Engineer: The target is an AtuA-like ferredoxin-fold domain-containing protein from Actinomycetes, possibly just one domain of it: MTIEAQETTLDVPLFRLAQARSGDKNDTSDITVFMTSRELFEWIEPRLTEQVVKEFMAPLVHGDVQRYLLPRLYAFKFVCHQALGGGGSSSLRGDNLGKSMASALLRWVATDVPSDLARTSPLFDGPPVPTPKVAVR

The starting design is a 63-residue minibinder: SNMTREELEILLAIVKDEKAWLENFLAAYGPGEIDPALREHAKAVLKRARKEIKELEEELAQA

Predicted complex (target, then binder):
Amino acid sequence: MTIEAQETTLDVPLFRLAQARSGDKNDTSDITVFMTSRELFEWIEPRLTEQVVKEFMAPLVHGDVQRYLLPRLYAFKFVCHQALGGGGSSSLRGDNLGKSMASALLRWVATDVPSDLARTSPLFDGPPVPTPKVAVR
Amino acid sequence: SNMTREELEILLAIVKDEKAWLENFLAAYGPGEIDPALREHAKAVLKRARKEIKELEEELAQA
Repeated sequence: MTIEAQETTLDVPLFRLAQARSGDKNDTSDITVFMTSRELFEWIEPRLTEQVVKEFMAPLVHGDVQRYLLPRLYAFKFVCHQALGGGGSSSLRGDNLGKSMASALLRWVATDVPSDLARTSPLFDGPPVPTPKVAVR
Repeated sequence: SNMTREELEILLAIVKDEKAWLENFLAAYGPGEIDPALREHAKAVLKRARKEIKELEEELAQA
């Protein structure tokens, strides 16, 4: 077969692979990204770096970004300094996109994700996520 | 572990914050109020966070 009929990789927005939440404290905003599996966490880890997040979150973030690995939670925590503040303490896939730091980061597109790995995410083809009620503090 | 006491204390504080947030989230959103896949994933993360907290506290007690 010489045609490109089968897709071996996908460009996938992060909200298909993860949940996220964010919070604020003074001029610092923190974003936690909870990947849906250990394998996705391992694949994303070398790609969703501090520099990638700083560049993607501009102009909302003017200071440094520090990343903490939470490997047993399959999660990354990004502490963003001198952030413009992105809203509430909860921001899952169904939150108002663009109204929180977590919602903004969830729009990041992971490029060239192996298609079989991406489809292991229970969020890959899930139904529309309803808007959450009041944000949790 | 190769982590210093200070590093273990920082990690423990972080995971406790995530645990508290997840507990509040699950208390605020009952079944049928959010996508079940999101709710089940949050419950799975909370379980892992509780386990890690216990392990980190044990490690700190030995350091």

Where does it sit?

Analyst: Its two helices lie against target strands carrying Q19, R21, T32, F34, Y68, L70, Y74 and K77, a helical stretch with R72 and L73, and nearby loops. Every structure here, and every gain, loss or tie, is a computational estimate rather than a measurement.

Engineer: We begin with R48->K, on the binder's second helix. The arginine hydrogen-bonds to the backbone of target R72 and rests against R72 and Y74. How does lysine fare?

Analyst: The calculation strongly disfavors it, and no reliable pose emerges. Lysine keeps the charge, so arginine's longer reach and flat, hydrogen-bonding guanidinium group probably matter. The starting design remains the incumbent, our best so far.

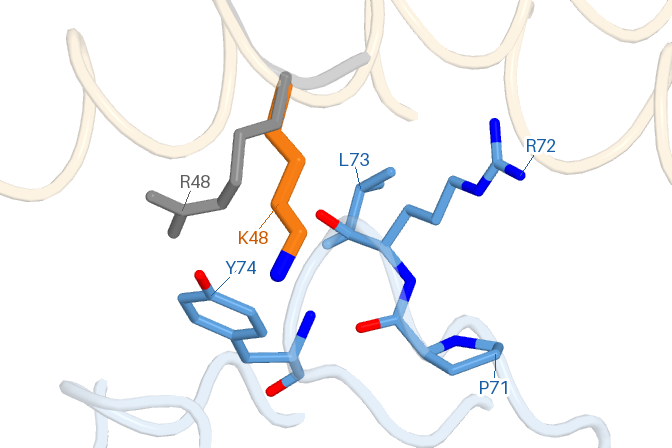
R48->K overlaid on the earlier pose near target R72, L73 and Y74, with the old side chain gray, the new one orange and target residues blue. Each close-up shows one of several predicted models, with close polar atoms joined by dashes; the text goes by what most predictions agree on, which may be fewer bonds.

Engineer: What about I10->K, on the first helix? The isoleucine has no consistent contact with the target.

Analyst: It comes out ahead in the prediction. K10 lies against target Y68, likely because its long chain can reach the ring while its charged tip stays near water. This becomes the incumbent.

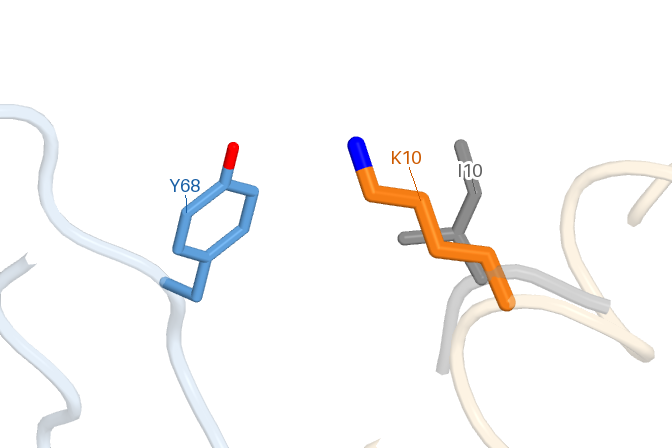
I10->K beside target Y68.

Engineer: Then E18->K. This first-helix glutamate forms salt bridges with target R21 and K77, hydrogen-bonds to T32, and touches T32 and L73, with the like-charged D30 nearby.

Analyst: The modelled interaction gets much weaker, with no dependable placement. Reversing the charge presumably turns two attractions into repulsions, which any pairing with D30 cannot repay. E18 stays.

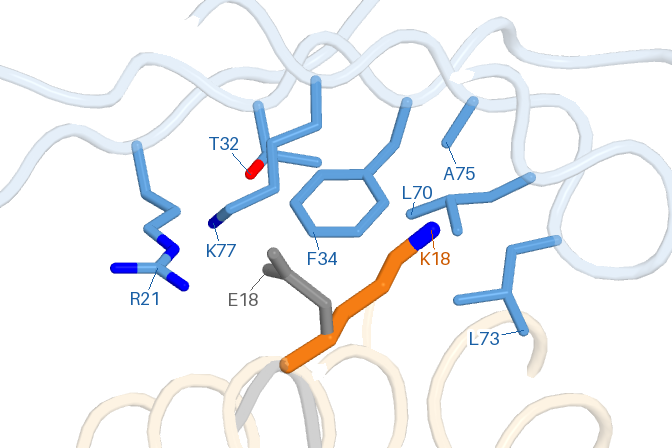
E18->K superimposed on the earlier pose, among target R21, T32, L73 and K77.

Engineer: One turn back along that helix, I14 sits against target L70 and K77. What does I14->D do?

Analyst: It falls far behind in the prediction, and the binder's position becomes uncertain. An acid near K77 might look attractive, but aspartate is short and would probably be costly to bury against L70. The isoleucine is kept.

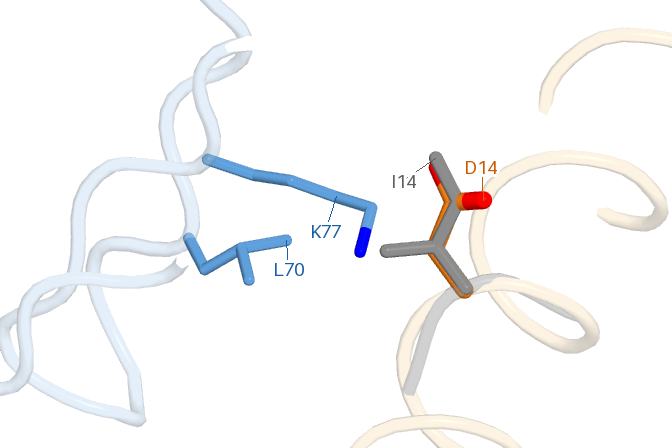
I14->D overlaid on the earlier pose, with target L70 and K77.

Engineer: Binder D17, also on the first helix, only grazes target R21. How about D17->W?

Analyst: That mutation is heavily disfavored by the calculation and yields no trustworthy pose. So faint a contact says little about why. The bulky indole may crowd the neighboring salt bridges, or the acid may help offset a positive patch of the target.

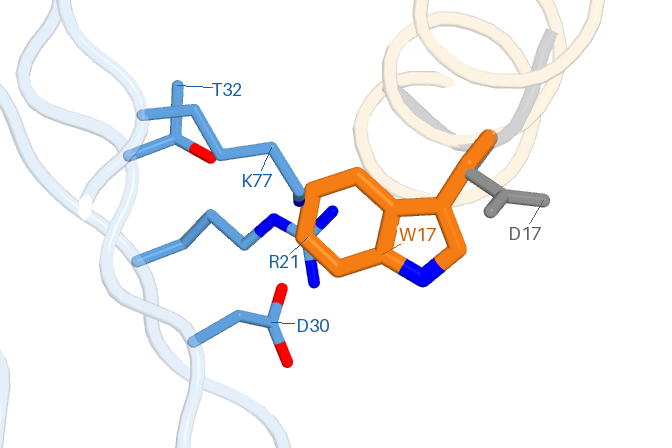
D17->W placed on the earlier pose, near target R21, D30, T32 and K77.

Engineer: On the second helix, H41 hydrogen-bonds to target Q19 and the backbone of M35, and leans on F34 and T36. This round is H41->T.

Analyst: The modelled interaction weakens, so the incumbent stands. T41 keeps the Q19 bond and meets L123, but gives up F34, M35 and T36. Binder K10 also loses target Y68, while V45 and A49 lose L73. The short, branched threonine may seat the binder differently.

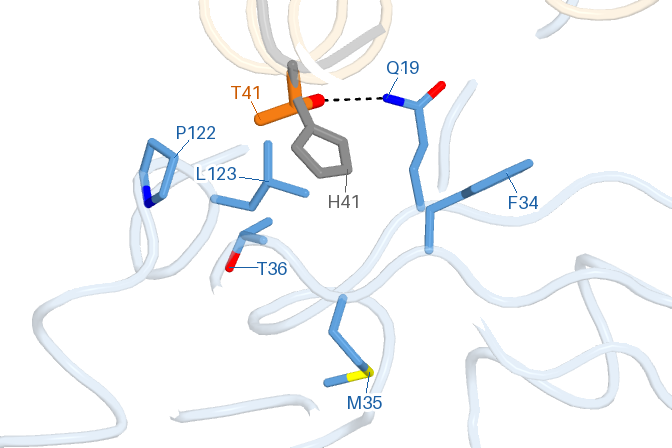
H41->T with target Q19, F34, M35, T36 and L123.

Engineer: Back to binder R48, which in the incumbent bonds to the backbone of target R72 and rests on Y74. What happens with R48->E?

Analyst: Glutamate trails by a wide margin in the prediction, without a convincing pose. It cannot donate a hydrogen bond to a backbone carbonyl. Taken with lysine, this suggests that the site wants arginine's particular geometry more than simply a charge.

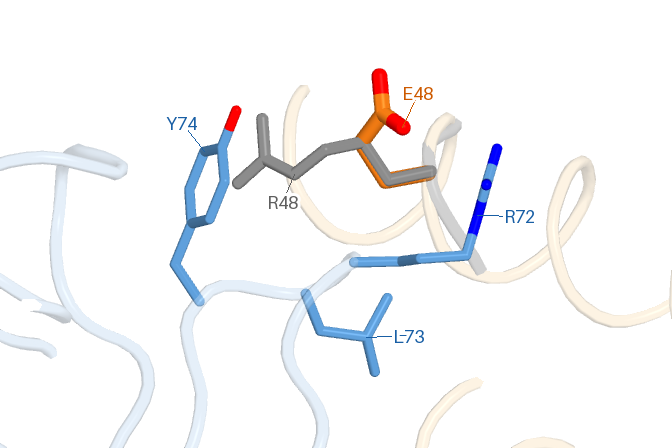
R48->E beside target R72, L73 and Y74.

Engineer: And E18->R, replacing the glutamate that pairs with target R21 and K77 and bonds to T32?

Analyst: The calculation disfavors it sharply and settles on no clear binding mode. Like lysine, arginine would bring positive charge between two basic target residues, a likely source of repulsion.

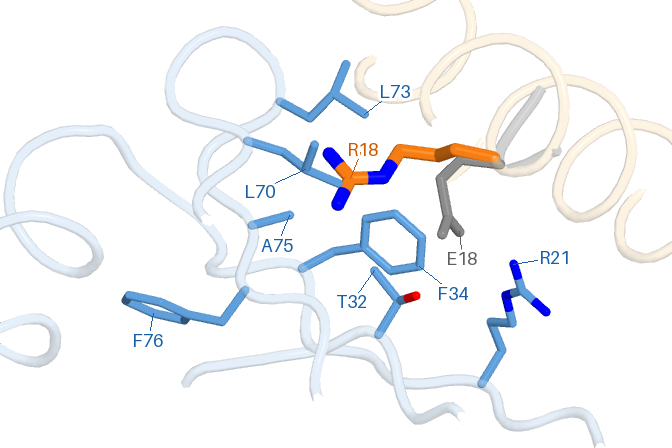
E18->R overlaid on the earlier pose, among target R21, T32, F34 and L73.

Engineer: E18->Y puts an uncharged ring in place of that same salt-bridging glutamate. What then?

Analyst: The modelled interaction is again far weaker, and the pose is unreliable. Repulsion therefore cannot be the whole story. All three replacements remove the carboxylate and add size, so I infer that this spot needs a compact acid. E18 is retained.

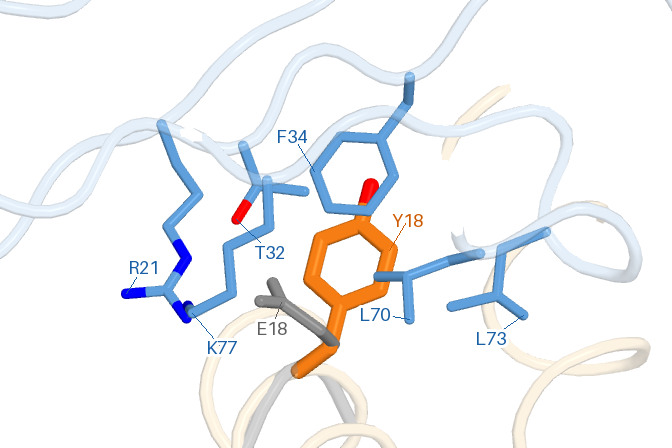
E18->Y superimposed on the earlier pose, with target R21, T32, L73 and K77.

Engineer: V45, on the second helix, nestles against target F34 and L73. How does V45->Y compare?

Analyst: It comes out well behind, with no secure pose predicted. Valine seems to fill a tight hydrophobic space, where a tyrosine ring could push the helix off the target. The incumbent is unchanged.

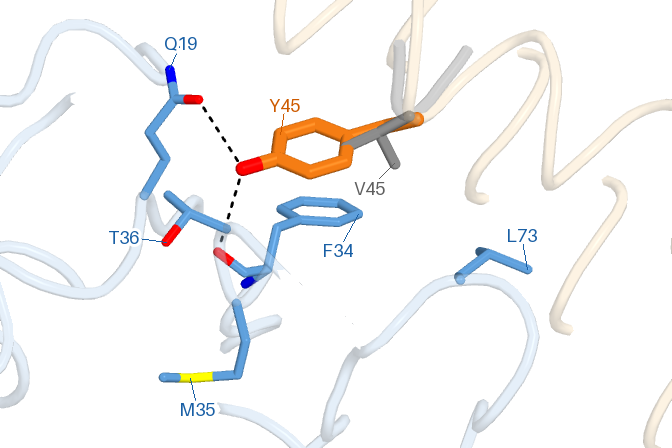
V45->Y near target Q19, F34, T36 and L73.

Engineer: Now H41->N. The histidine still has its hydrogen bonds to target Q19 and the M35 backbone, and its contacts with F34 and T36.

Analyst: This is favored by the calculation. N41 keeps the Q19 bond and the T36 contact, and binder A42 gains a backbone hydrogen bond to Q19. Threonine also bonded to Q19, so that bond alone isn't the explanation. Asparagine's small, flat amide may let the helix settle closer while still reaching T36. The new incumbent carries K10 and N41.

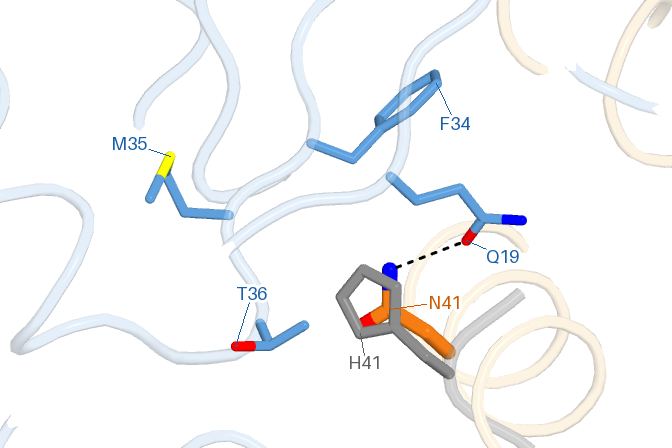
H41->N with target Q19, F34, M35 and T36.

Engineer: Farther along the second helix, E52 lies against target R72. What of E52->D?

Analyst: The modelled interaction gets markedly weaker, so E52 stays. D52 still touches R72 and adds L73, while binder Y29 loses its contact with target L92. These changes don't readily explain so large a drop. Aspartate's shorter reach and poorer helix-forming tendency may contribute.

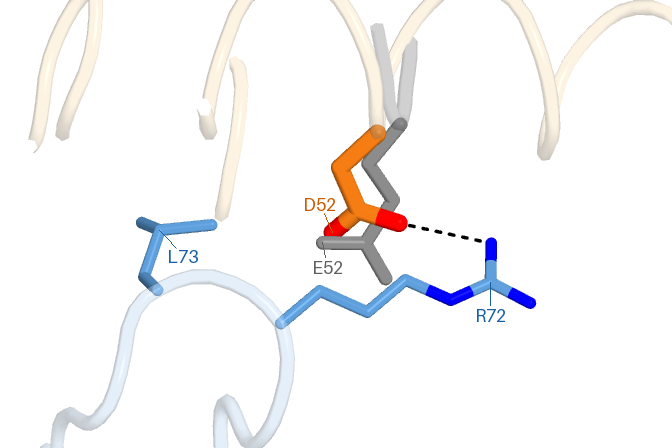
E52->D beside target R72 and L73.

Engineer: V15, on the first helix, just brushes target L73 in the incumbent. And V15->F?

Analyst: The prediction puts it far behind. F15 does press against L73, so added contact is no guarantee of improvement. The ring might disturb how the binder's helices fit around that leucine, though the contacts don't show this.

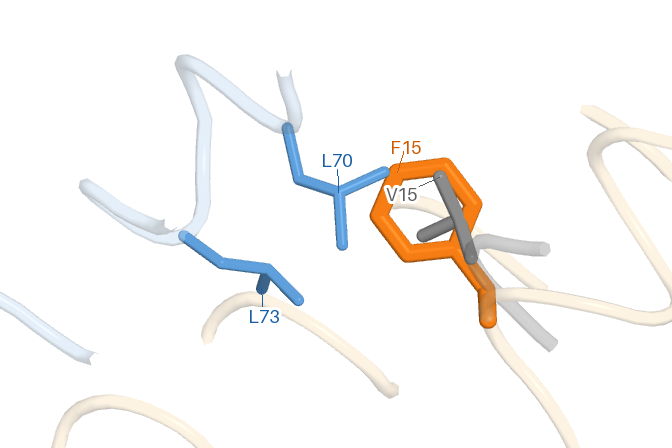
V15->F with target L70 and L73.

Engineer: A37, early in the second helix, rests on target P122. What does A37->L give?

Analyst: A mutation that the calculation strongly disfavors. L37 still meets P122 without gaining a partner, and binder Y29 again parts from target L92. The cause is unclear, but there may be room for little more than a methyl group beside this loop. The alanine remains.

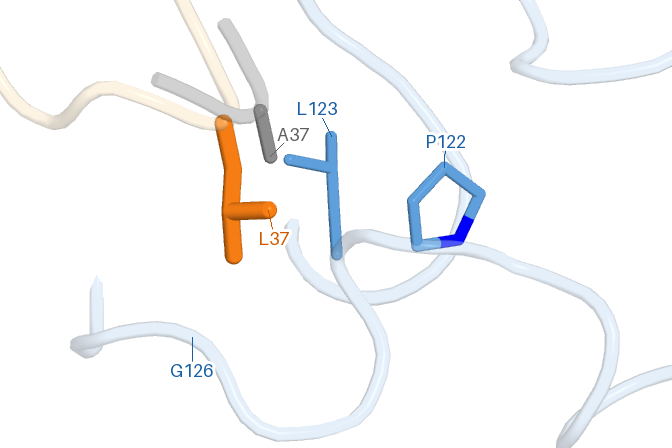
A37->L near target P122, L123 and G126.

Engineer: At the end of the first helix, A28 touches target L92. How does A28->E do?

Analyst: It comes out about level in the prediction, and the incumbent keeps its place. E28 contacts target K133 instead, and binder Y29 loses L92 too. The new contact may offset those losses, or this edge may simply be tolerant. Either way, losing the Y29 contact is probably not enough to explain the drops with D52 and L37.

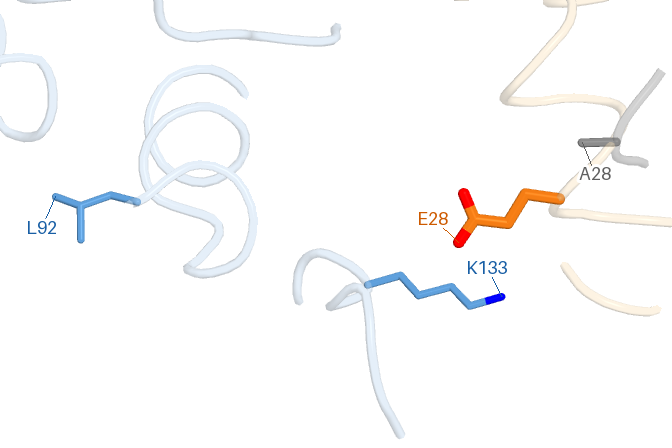
A28->E with target L92 and K133.

Engineer: What about R48->M? Here the arginine bonds to the backbone of target R72 and lies against R72 and Y74.

Analyst: The modelled interaction gets weaker, by less than lysine or glutamate cost in their rounds, and R48 stays. M48 rests on target L73 and Y74 but lacks the backbone bond, and binder Y29 loses L92. Methionine plausibly preserves part of arginine's packing, while none of the three replacements offers its guanidinium group.

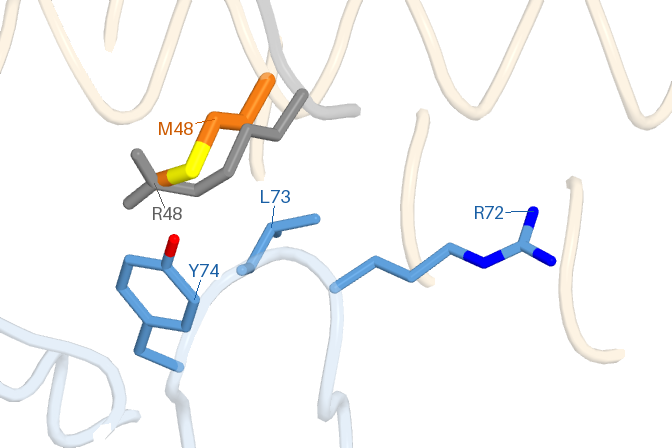
R48->M beside target R72, L73 and Y74.

Engineer: Which design is best overall?

Analyst: The one carrying I10->K and H41->N: SNMTREELEKLLAIVKDEKAWLENFLAAYGPGEIDPALRENAKAVLKRARKEIKELEEELAQA

It comes out far ahead of the start in the prediction, with a confidently modelled interface. In that model, K10 both rests on target Y68 and hydrogen-bonds to it.

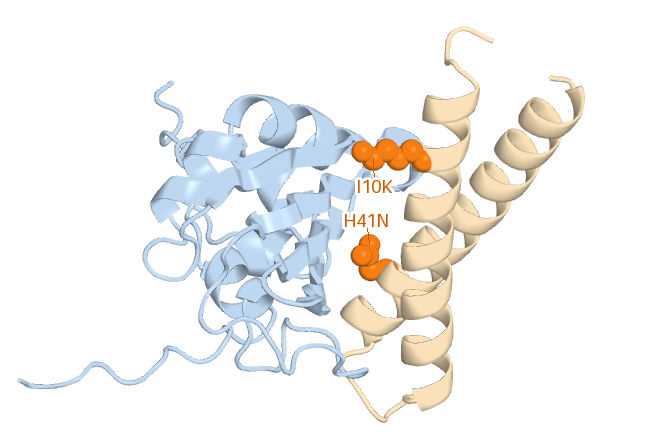
The final complex, with the target pale blue, the binder pale orange and the side chains that differ from the start as orange spheres.

Engineer: So what does this target want from a binder?

Analyst: The predictions favor two polar anchors: binder E18, an acid between target R21 and K77, and binder R48, a guanidinium group at the backbone of target R72. They also favor modest hydrophobic side chains, with binder I14 on target L70, V45 on F34 and L73, V15 near L73, and a small A37 against P122.

Around these, they prefer a lysine at binder position 10 reaching target Y68, an asparagine at 41 bonding to Q19, and a glutamate at 52 beside R72. Binder W21, F25 and Y29 cover the target's L92 to G94 loop, and E55 pairs with R72, though those positions are untested. Position 28 tolerates glutamate.

The calculations argue against replacing either anchor, putting aspartate at 14 or 52 or threonine at 41, and adding bulk at 15, 17, 37 or 45. Even swaps that keep the charge can carry a large predicted cost, so length and shape need to match the site too.